# Editing a nanobody against a Clostridium DUF2442 protein

The target was a DUF2442 domain-containing protein from Clostridium: MRKLKIVSVECAVVEENYMLLIYFTDGEVKRFDMKPYLKYGLFKELKSKEKFDKVYVDAMDEIVWQNGSGIGADTLYIKGEKDDTIKSIIRTNG

The starting nanobody, numbered sequentially along its chain, was: QVQLQESGGGLVQPGGSLRLSCAASGSIFNIPAMGWYRQVPGKERELVATIFSKGTLVFADSARGRFTISRGNAKNTVYLQMNNLKPEDTAVYYCWSAYRTGGQRTTWGQGTQVTVSS

Structure prediction before any mutation:
Amino acid sequence: MRKLKIVSVECAVVEENYMLLIYFTDGEVKRFDMKPYLKYGLFKELKSKEKFDKVYVDAMDEIVWQNGSGIGADTLYIKGEKDDTIKSIIRTNG
Amino acid sequence: QVQLQESGGGLVQPGGSLRLSCAASGSIFNIPAMGWYRQVPGKERELVATIFSKGTLVFADSARGRFTISRGNAKNTVYLQMNNLKPEDTAVYYCWSAYRTGGQRTTWGQGTQVTVSS
């Protein structure tokens, strides 16, 4: 119960097959599989691709859908999987 | 609402270069990220590259070393410079943008065809 939120979601991109690509504020990029969640509560409505595709990042930097469902950044970070074929490069502007 | 307009696609020989452009317009005042995916028919879309206003770049391995991504002067335009193109790079390239209007939202362009013919 003392796990603190380490990072926030910078943005999220919908990919195929109910996958989300999540960009975190620490530069990490992880994929999160929503399929296991689609059988529970308000997430059931997200089986509709039109509704699933309307995910956004709210003012608390967590992902949400318009029906009020959402997933916190720490869950996305802990349970998301790193894709070794994707590289982040931190650069200065200029 | 934000609209994206891609341009710069076309037919090119292997080894050639193309520069894709994506301009964002509409009711925007902050675009923290823009990027590109591509899709070959019958396959899933795949990430190509992302650029953040804070300077972070993200590349798929297939693009690393051959492609570069940059933002234009107004920072509402993103460019994908594609060099040493291969037939495997043939796909529809989609621009996407994260923008803020209360929360962060994402939008997609209509796509532009890149064809690399031998």

Every structure here was computed, and every effect on binding came from a calculated assessment of the interface rather than an experiment.

## Trial 1: F52W and F59Y

Both edits enlarged aromatics in the binder's CDR2. F52 lay against target E10, C11 and Y23, while F59 touched target I89 and paired its backbone with target K87. The modelled interaction got much weaker, with no reliable placement of the binder. Tryptophan may have been too bulky, though the edits were not tested separately.

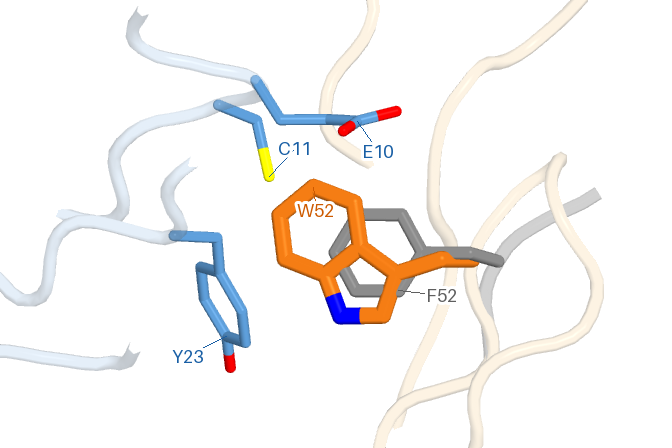
F52W overlaid on the earlier pose, with the old side chain gray, the new one orange and target E10, C11 and Y23 blue. These views use one predicted model apiece and draw its polar contacts as dashes; the description keeps to bonds found in a majority of the models.

## Trial 2: T50E and F52Q

Binder T50 hydrogen-bonded to target Y23, and both it and F52 rested against that tyrosine. Making them more polar was predicted to be very damaging. No convincing complex emerged, perhaps because burying a carboxylate and an amide beside the ring cost too much desolvation.

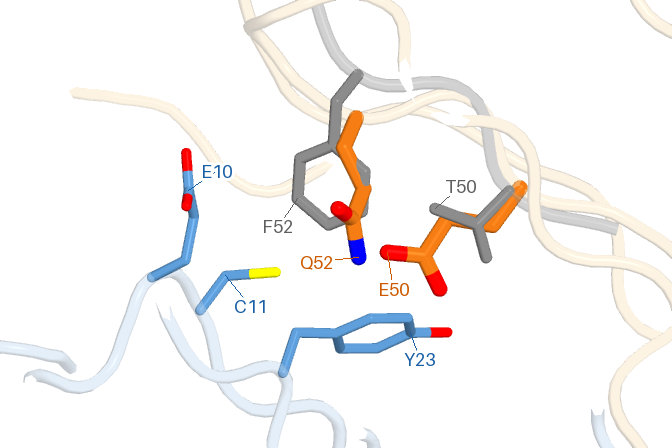
T50E and F52Q overlaid on the earlier pose, with target E10, C11 and Y23.

## Trial 3: F52N and T56Y

Asparagine replaced the ring covering target E10, C11 and Y23, and tyrosine replaced binder T56, which only grazed target I89, I90 and R91. The pair was expected to hurt. The binder's position became uncertain, possibly through loss of nonpolar surface at 52.

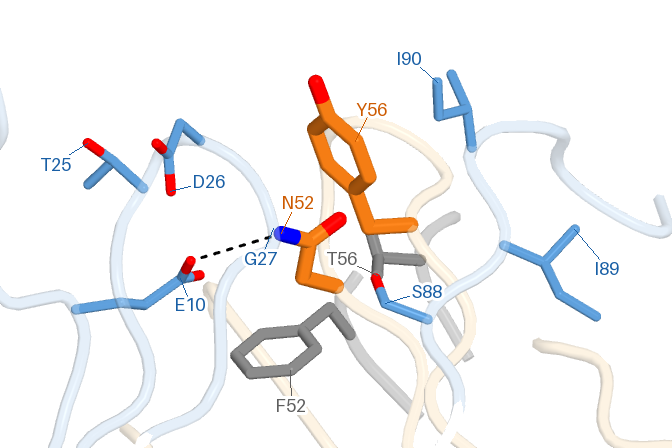
F52N and T56Y near target E10, G27, I89 and I90.

## Trial 4: T56M

The lightly engaged binder T56 was next changed alone. The modelled interaction stayed about the same. Methionine reached target G27 and I90, but binder A98 left target C11, and binder T106 lost its hydrogen bond to the target A12 backbone. Gains and losses may have cancelled, and the incumbent stayed.

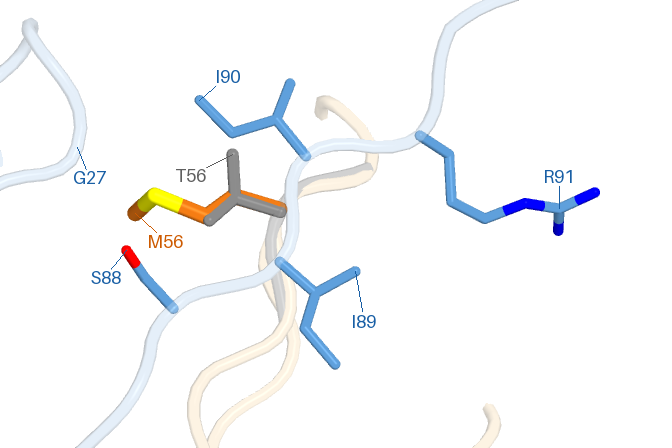
T56M with target G27 and S88 through R91.

## Trial 5: T56V and T101S

Valine removed the hydroxyl from binder T56, beside target I89 through R91, and serine trimmed CDR3's T101, which had no lasting partner. The edits were predicted to be tolerated, without benefit, and were not kept. Binder V56 and F52 met target G27, and binder S53 hydrogen-bonded to target E10. However, binder F52, V58 and T106 lost contacts with target C11, S88 and A12, respectively, suggesting another even exchange.

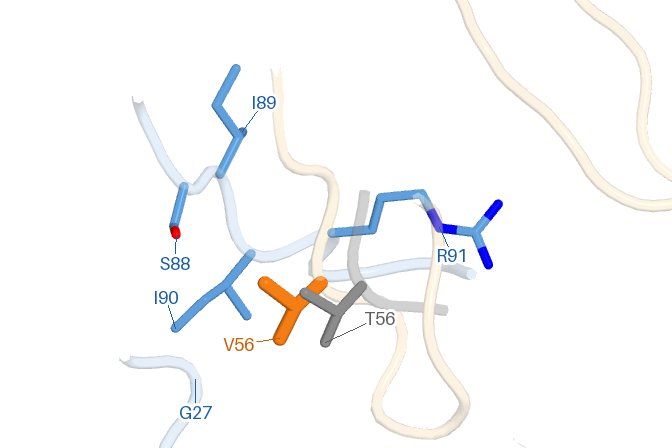
T56V with target G27 and S88 through R91.

## Trial 6: V58T and F59Y

Binder V58 nestled among target Y23, V29 and S88, and F59 leaned on target I89. Giving each a hydroxyl was expected to hurt badly. The complex could not be modelled reliably. These sites may prefer nonpolar groups, but F59Y had also featured in the first trial, so V58T could not be singled out.

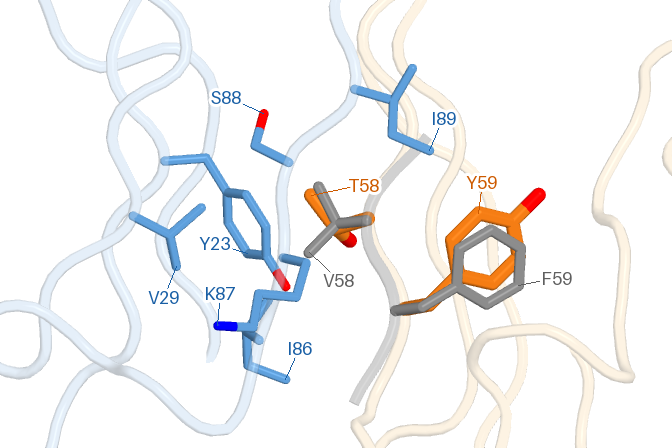
V58T and F59Y with target Y23, V29 and I86 through I89.

## Trial 7: G103D and R105N

In CDR3, G103 brushed target V57 and R105 lay against target Y56. With aspartate and asparagine in their places, the modelled interaction became far weaker. The loop's charge had shifted, but there were no dependable contacts to explain the result.

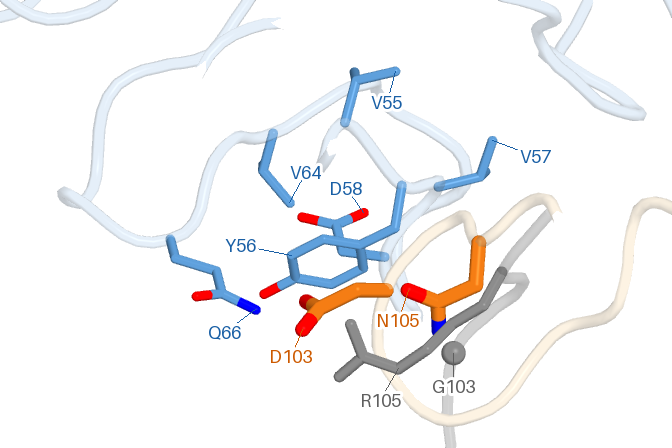
G103D and R105N overlaid on the earlier pose, with target V55 through D58, V64 and Q66.

## Trial 8: F59L and Q104Y

Leucine replaced the binder ring on target I89. Tyrosine replaced binder Q104, which hydrogen-bonded to the target E10 backbone and met target V57 through both packing and backbone pairing. Together they were predicted to be damaging. The docking was uncertain, though losing either the ring or glutamine's amide could have contributed.

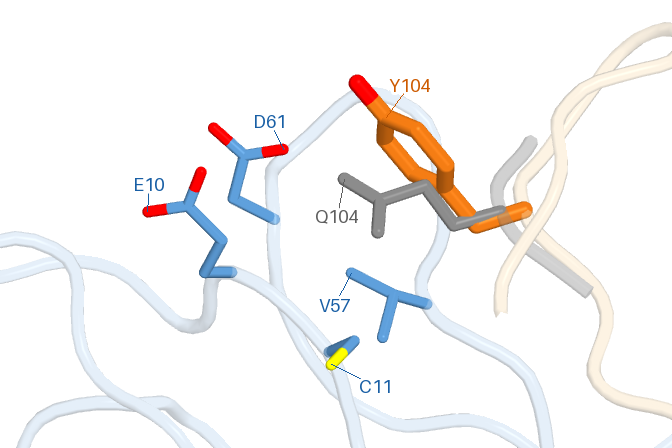
Q104Y overlaid on the earlier pose, with target E10, C11, V57 and D61.

## Trial 9: K54R

CDR2's K54 formed a salt bridge with target E10, and arginine preserved its charge. The modelled interaction got stronger, making this variant the incumbent. R54 kept the bridge and also packed against E10, although the contacts of binder A98 with target C11 and binder T106 with target A12 lapsed. The broad guanidinium group probably covered the glutamate better than lysine had.

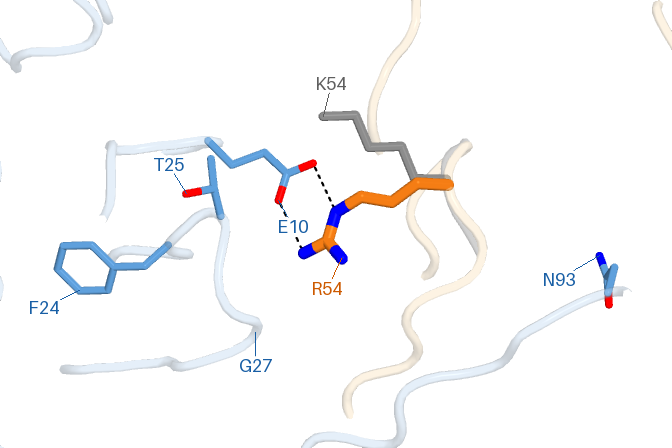
K54R with target E10, F24, T25, G27 and N93.

## Trial 10: F52L and G102P

Leucine replaced binder F52 over target E10, C11 and Y23, while proline replaced CDR3's G102, which had no persistent contact. The combination was predicted to be advantageous and was carried forward.

L52 still touched E10 and Y23, and P102 met target Y56. Binder A33 gained target C11, while binder R100 reached target V57 and hydrogen-bonded to the E10 backbone. The binder gave up R54's salt bridge, W96's contact with C11 and Q104's backbone bond to V57. Leucine plausibly preserved enough nonpolar surface while proline stiffened the loop, but their shares were unresolved.

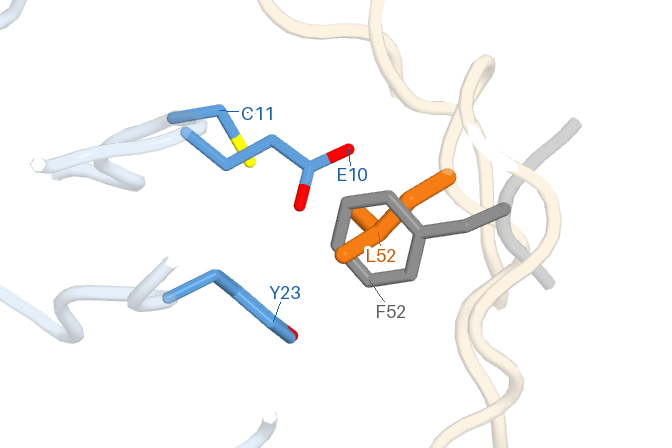
F52L with target E10, C11 and Y23.

## Trial 11: L52W and R105I

In the new incumbent, L52 sat against target E10 and Y23, and R105 now touched target D53. Substituting tryptophan and isoleucine was expected to hurt severely. No trustworthy arrangement was found. This again suggested limited room at 52, although tryptophan was never tried alone.

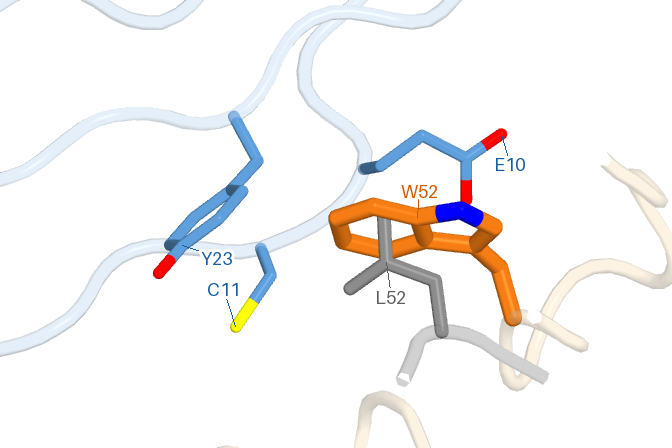
L52W with target E10, C11 and Y23.

## Trial 12: T50R and G55F

Large side chains replaced binder T50, the hydrogen-bond partner of target Y23, and binder G55, which skimmed target I89 and R91. The modelled interaction weakened sharply, leaving the binder without a settled position. Arginine may have crowded Y23, or CDR2 may have needed glycine's backbone freedom.

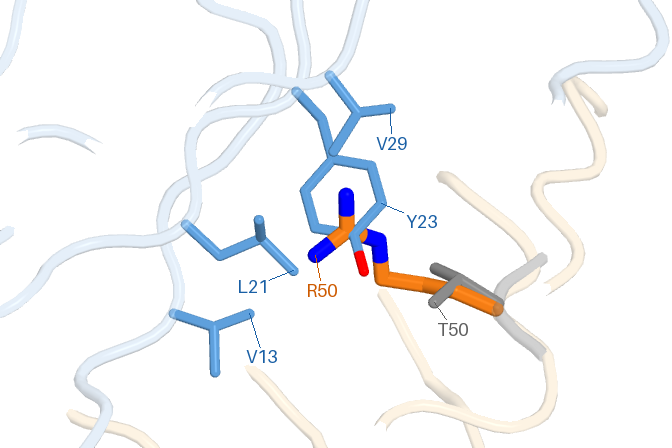
T50R overlaid on the earlier pose, with target V13, L21, Y23 and V29.

## Trial 13: P32L and G103D

CDR1's P32 had no regular partner, and CDR3's G103 now grazed target K54, Y56 and Q66. These edits were expected to help, and both joined the incumbent. L32 only brushed target E10, D103 made no lasting contact, and binder R100 lost its links to target E10 and V57. The contacts did not explain the gain, though aspartate at 103 was evidently acceptable in this background.

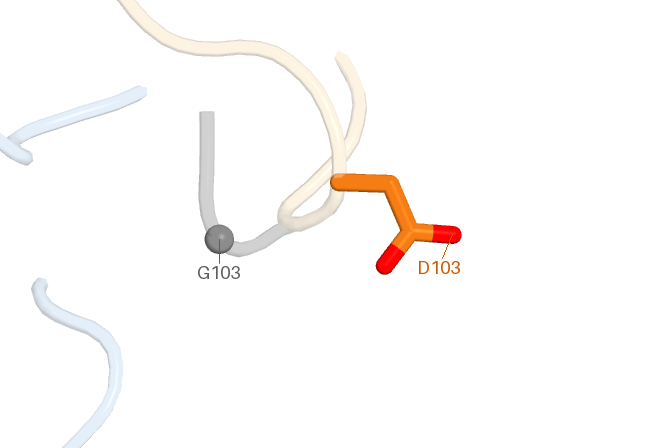
G103D with the old binder overlaid on the new pose and no target residue near enough to draw.

## Trial 14: A98L

Leucine replaced CDR3's A98, which lay just within reach of target C11. This single edit was predicted to be highly damaging. L98 did pack against C11, but binder D61 lost a salt bridge to target K87, binder W96 left target Y23, and binder R100 lost a hydrogen bond to the target D58 backbone. The extra bulk probably displaced the surrounding interface.

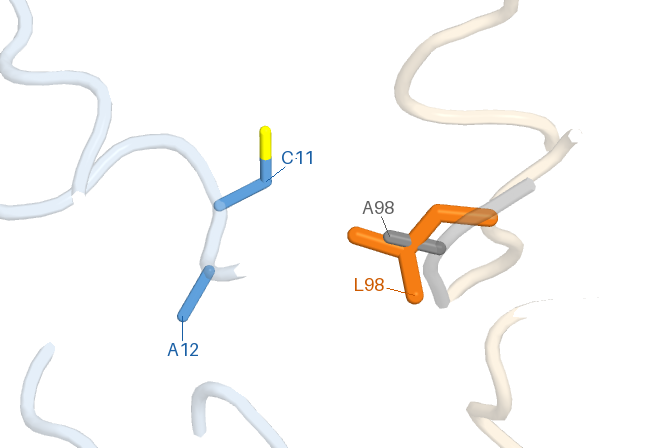
A98L with target C11 and A12.

## Trial 15: L32K and T50F

Lysine replaced binder L32 near target E10, and phenylalanine removed the T50 hydroxyl that bonded to target Y23. The modelled interaction got much weaker, and its geometry was unreliable. Acidic, basic and aromatic replacements at 50 had now all fared poorly, suggesting a snug site for threonine, although each came with another edit.

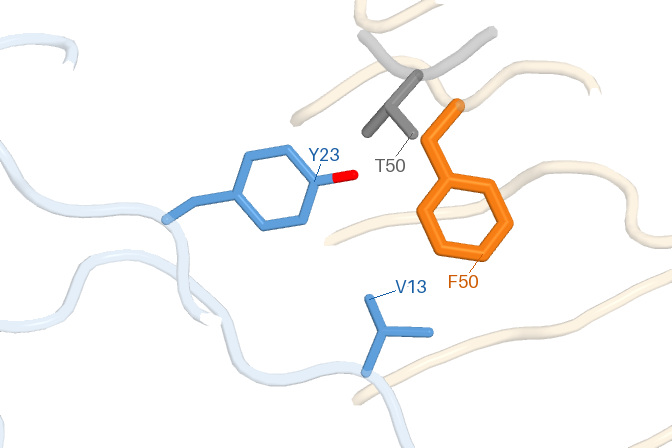
T50F with target V13 and Y23.

## Trial 16: A33G and R105G

Binder A33 by now made only glancing contact with target C11, and binder R105 had no steady partner. Changing both to glycine was predicted to be advantageous, and the variant became the incumbent. G33 still grazed C11, and G105 skimmed target D53, K54 and V55. Binder L32 and L52 now packed against C11, and binder R100 regained target V57. Removing side chains may have let neighbouring residues settle closer.

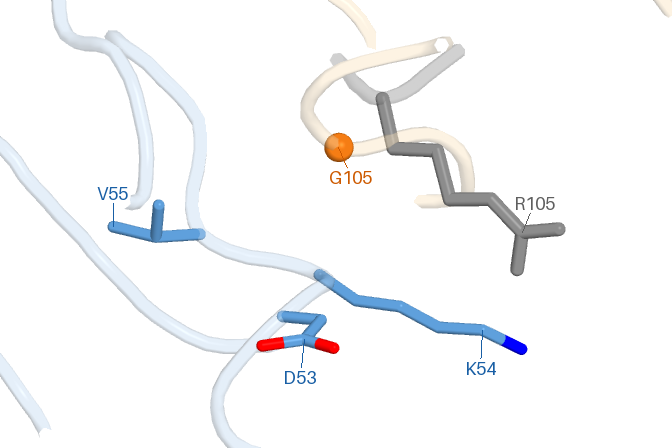
R105G with target D53, K54 and V55.

## Trial 17: R54D and R100F

Binder R54 rested on target E10 and hydrogen-bonded through its backbone to target R91. Binder R100 touched target V57, bonded to the target D58 backbone and formed a salt bridge with target D61. Replacing both arginines was expected to hurt. D54 put negative charge beside E10, while F100 lay against target V57, D58 and A59 without arginine's polar bonds. Poorer charge complementarity at either site was the likely cause.

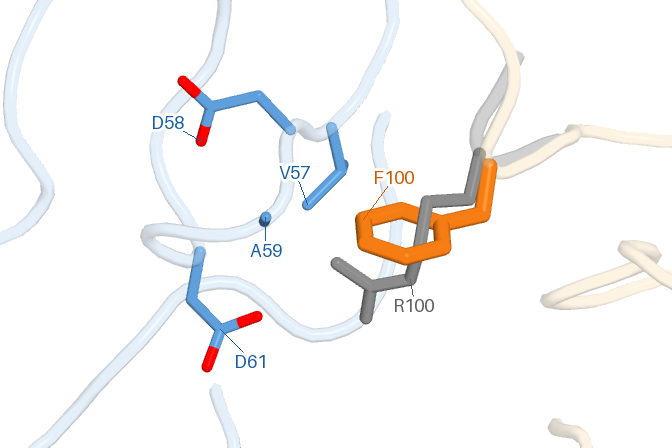
R100F with target V57, D58, A59 and D61.

## The design with P32L, A33G, F52L, K54R, G102P, G103D and R105G

The best design came from trial 16, with a confidently modelled interface and a predicted interaction far stronger than at the start: QVQLQESGGGLVQPGGSLRLSCAASGSIFNILGMGWYRQVPGKERELVATILSRGTLVFADSARGRFTISRGNAKNTVYLQMNNLKPEDTAVYYCWSAYRTPDQGTTWGQGTQVTVSS

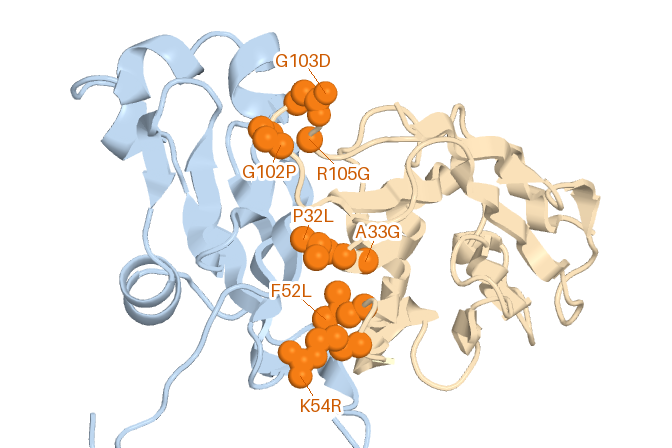
The final complex, with the target pale blue, the binder pale orange and side chains that differ from the start as orange spheres.

## What this target wanted from a binder

The predictions favored a compact centre over target C11, V13 and Y23, built from the binder's small hydrogen-bonding T50, moderately sized nonpolar L32, L52 and V58, and aromatic W96. Binder Y37 and W108 also covered V13. Alongside, the backbones of binder L57, F59 and D61 paired with target I89, K87 and T85.

Arginine was favored at binder 54 and 100, facing target E10 and D61. Proline at binder 102, against target Y56, and glycines at 33 and 105 belonged to favorable pairs of edits, while extra contacts from binder 56 brought no predicted gain.

The clearest thing to avoid was bulk at binder 98. Paired edits also argued, less directly, against large or charged residues at 50, tryptophan or polar amides at 52, added hydroxyls at 58 and 59, and an acid facing target E10.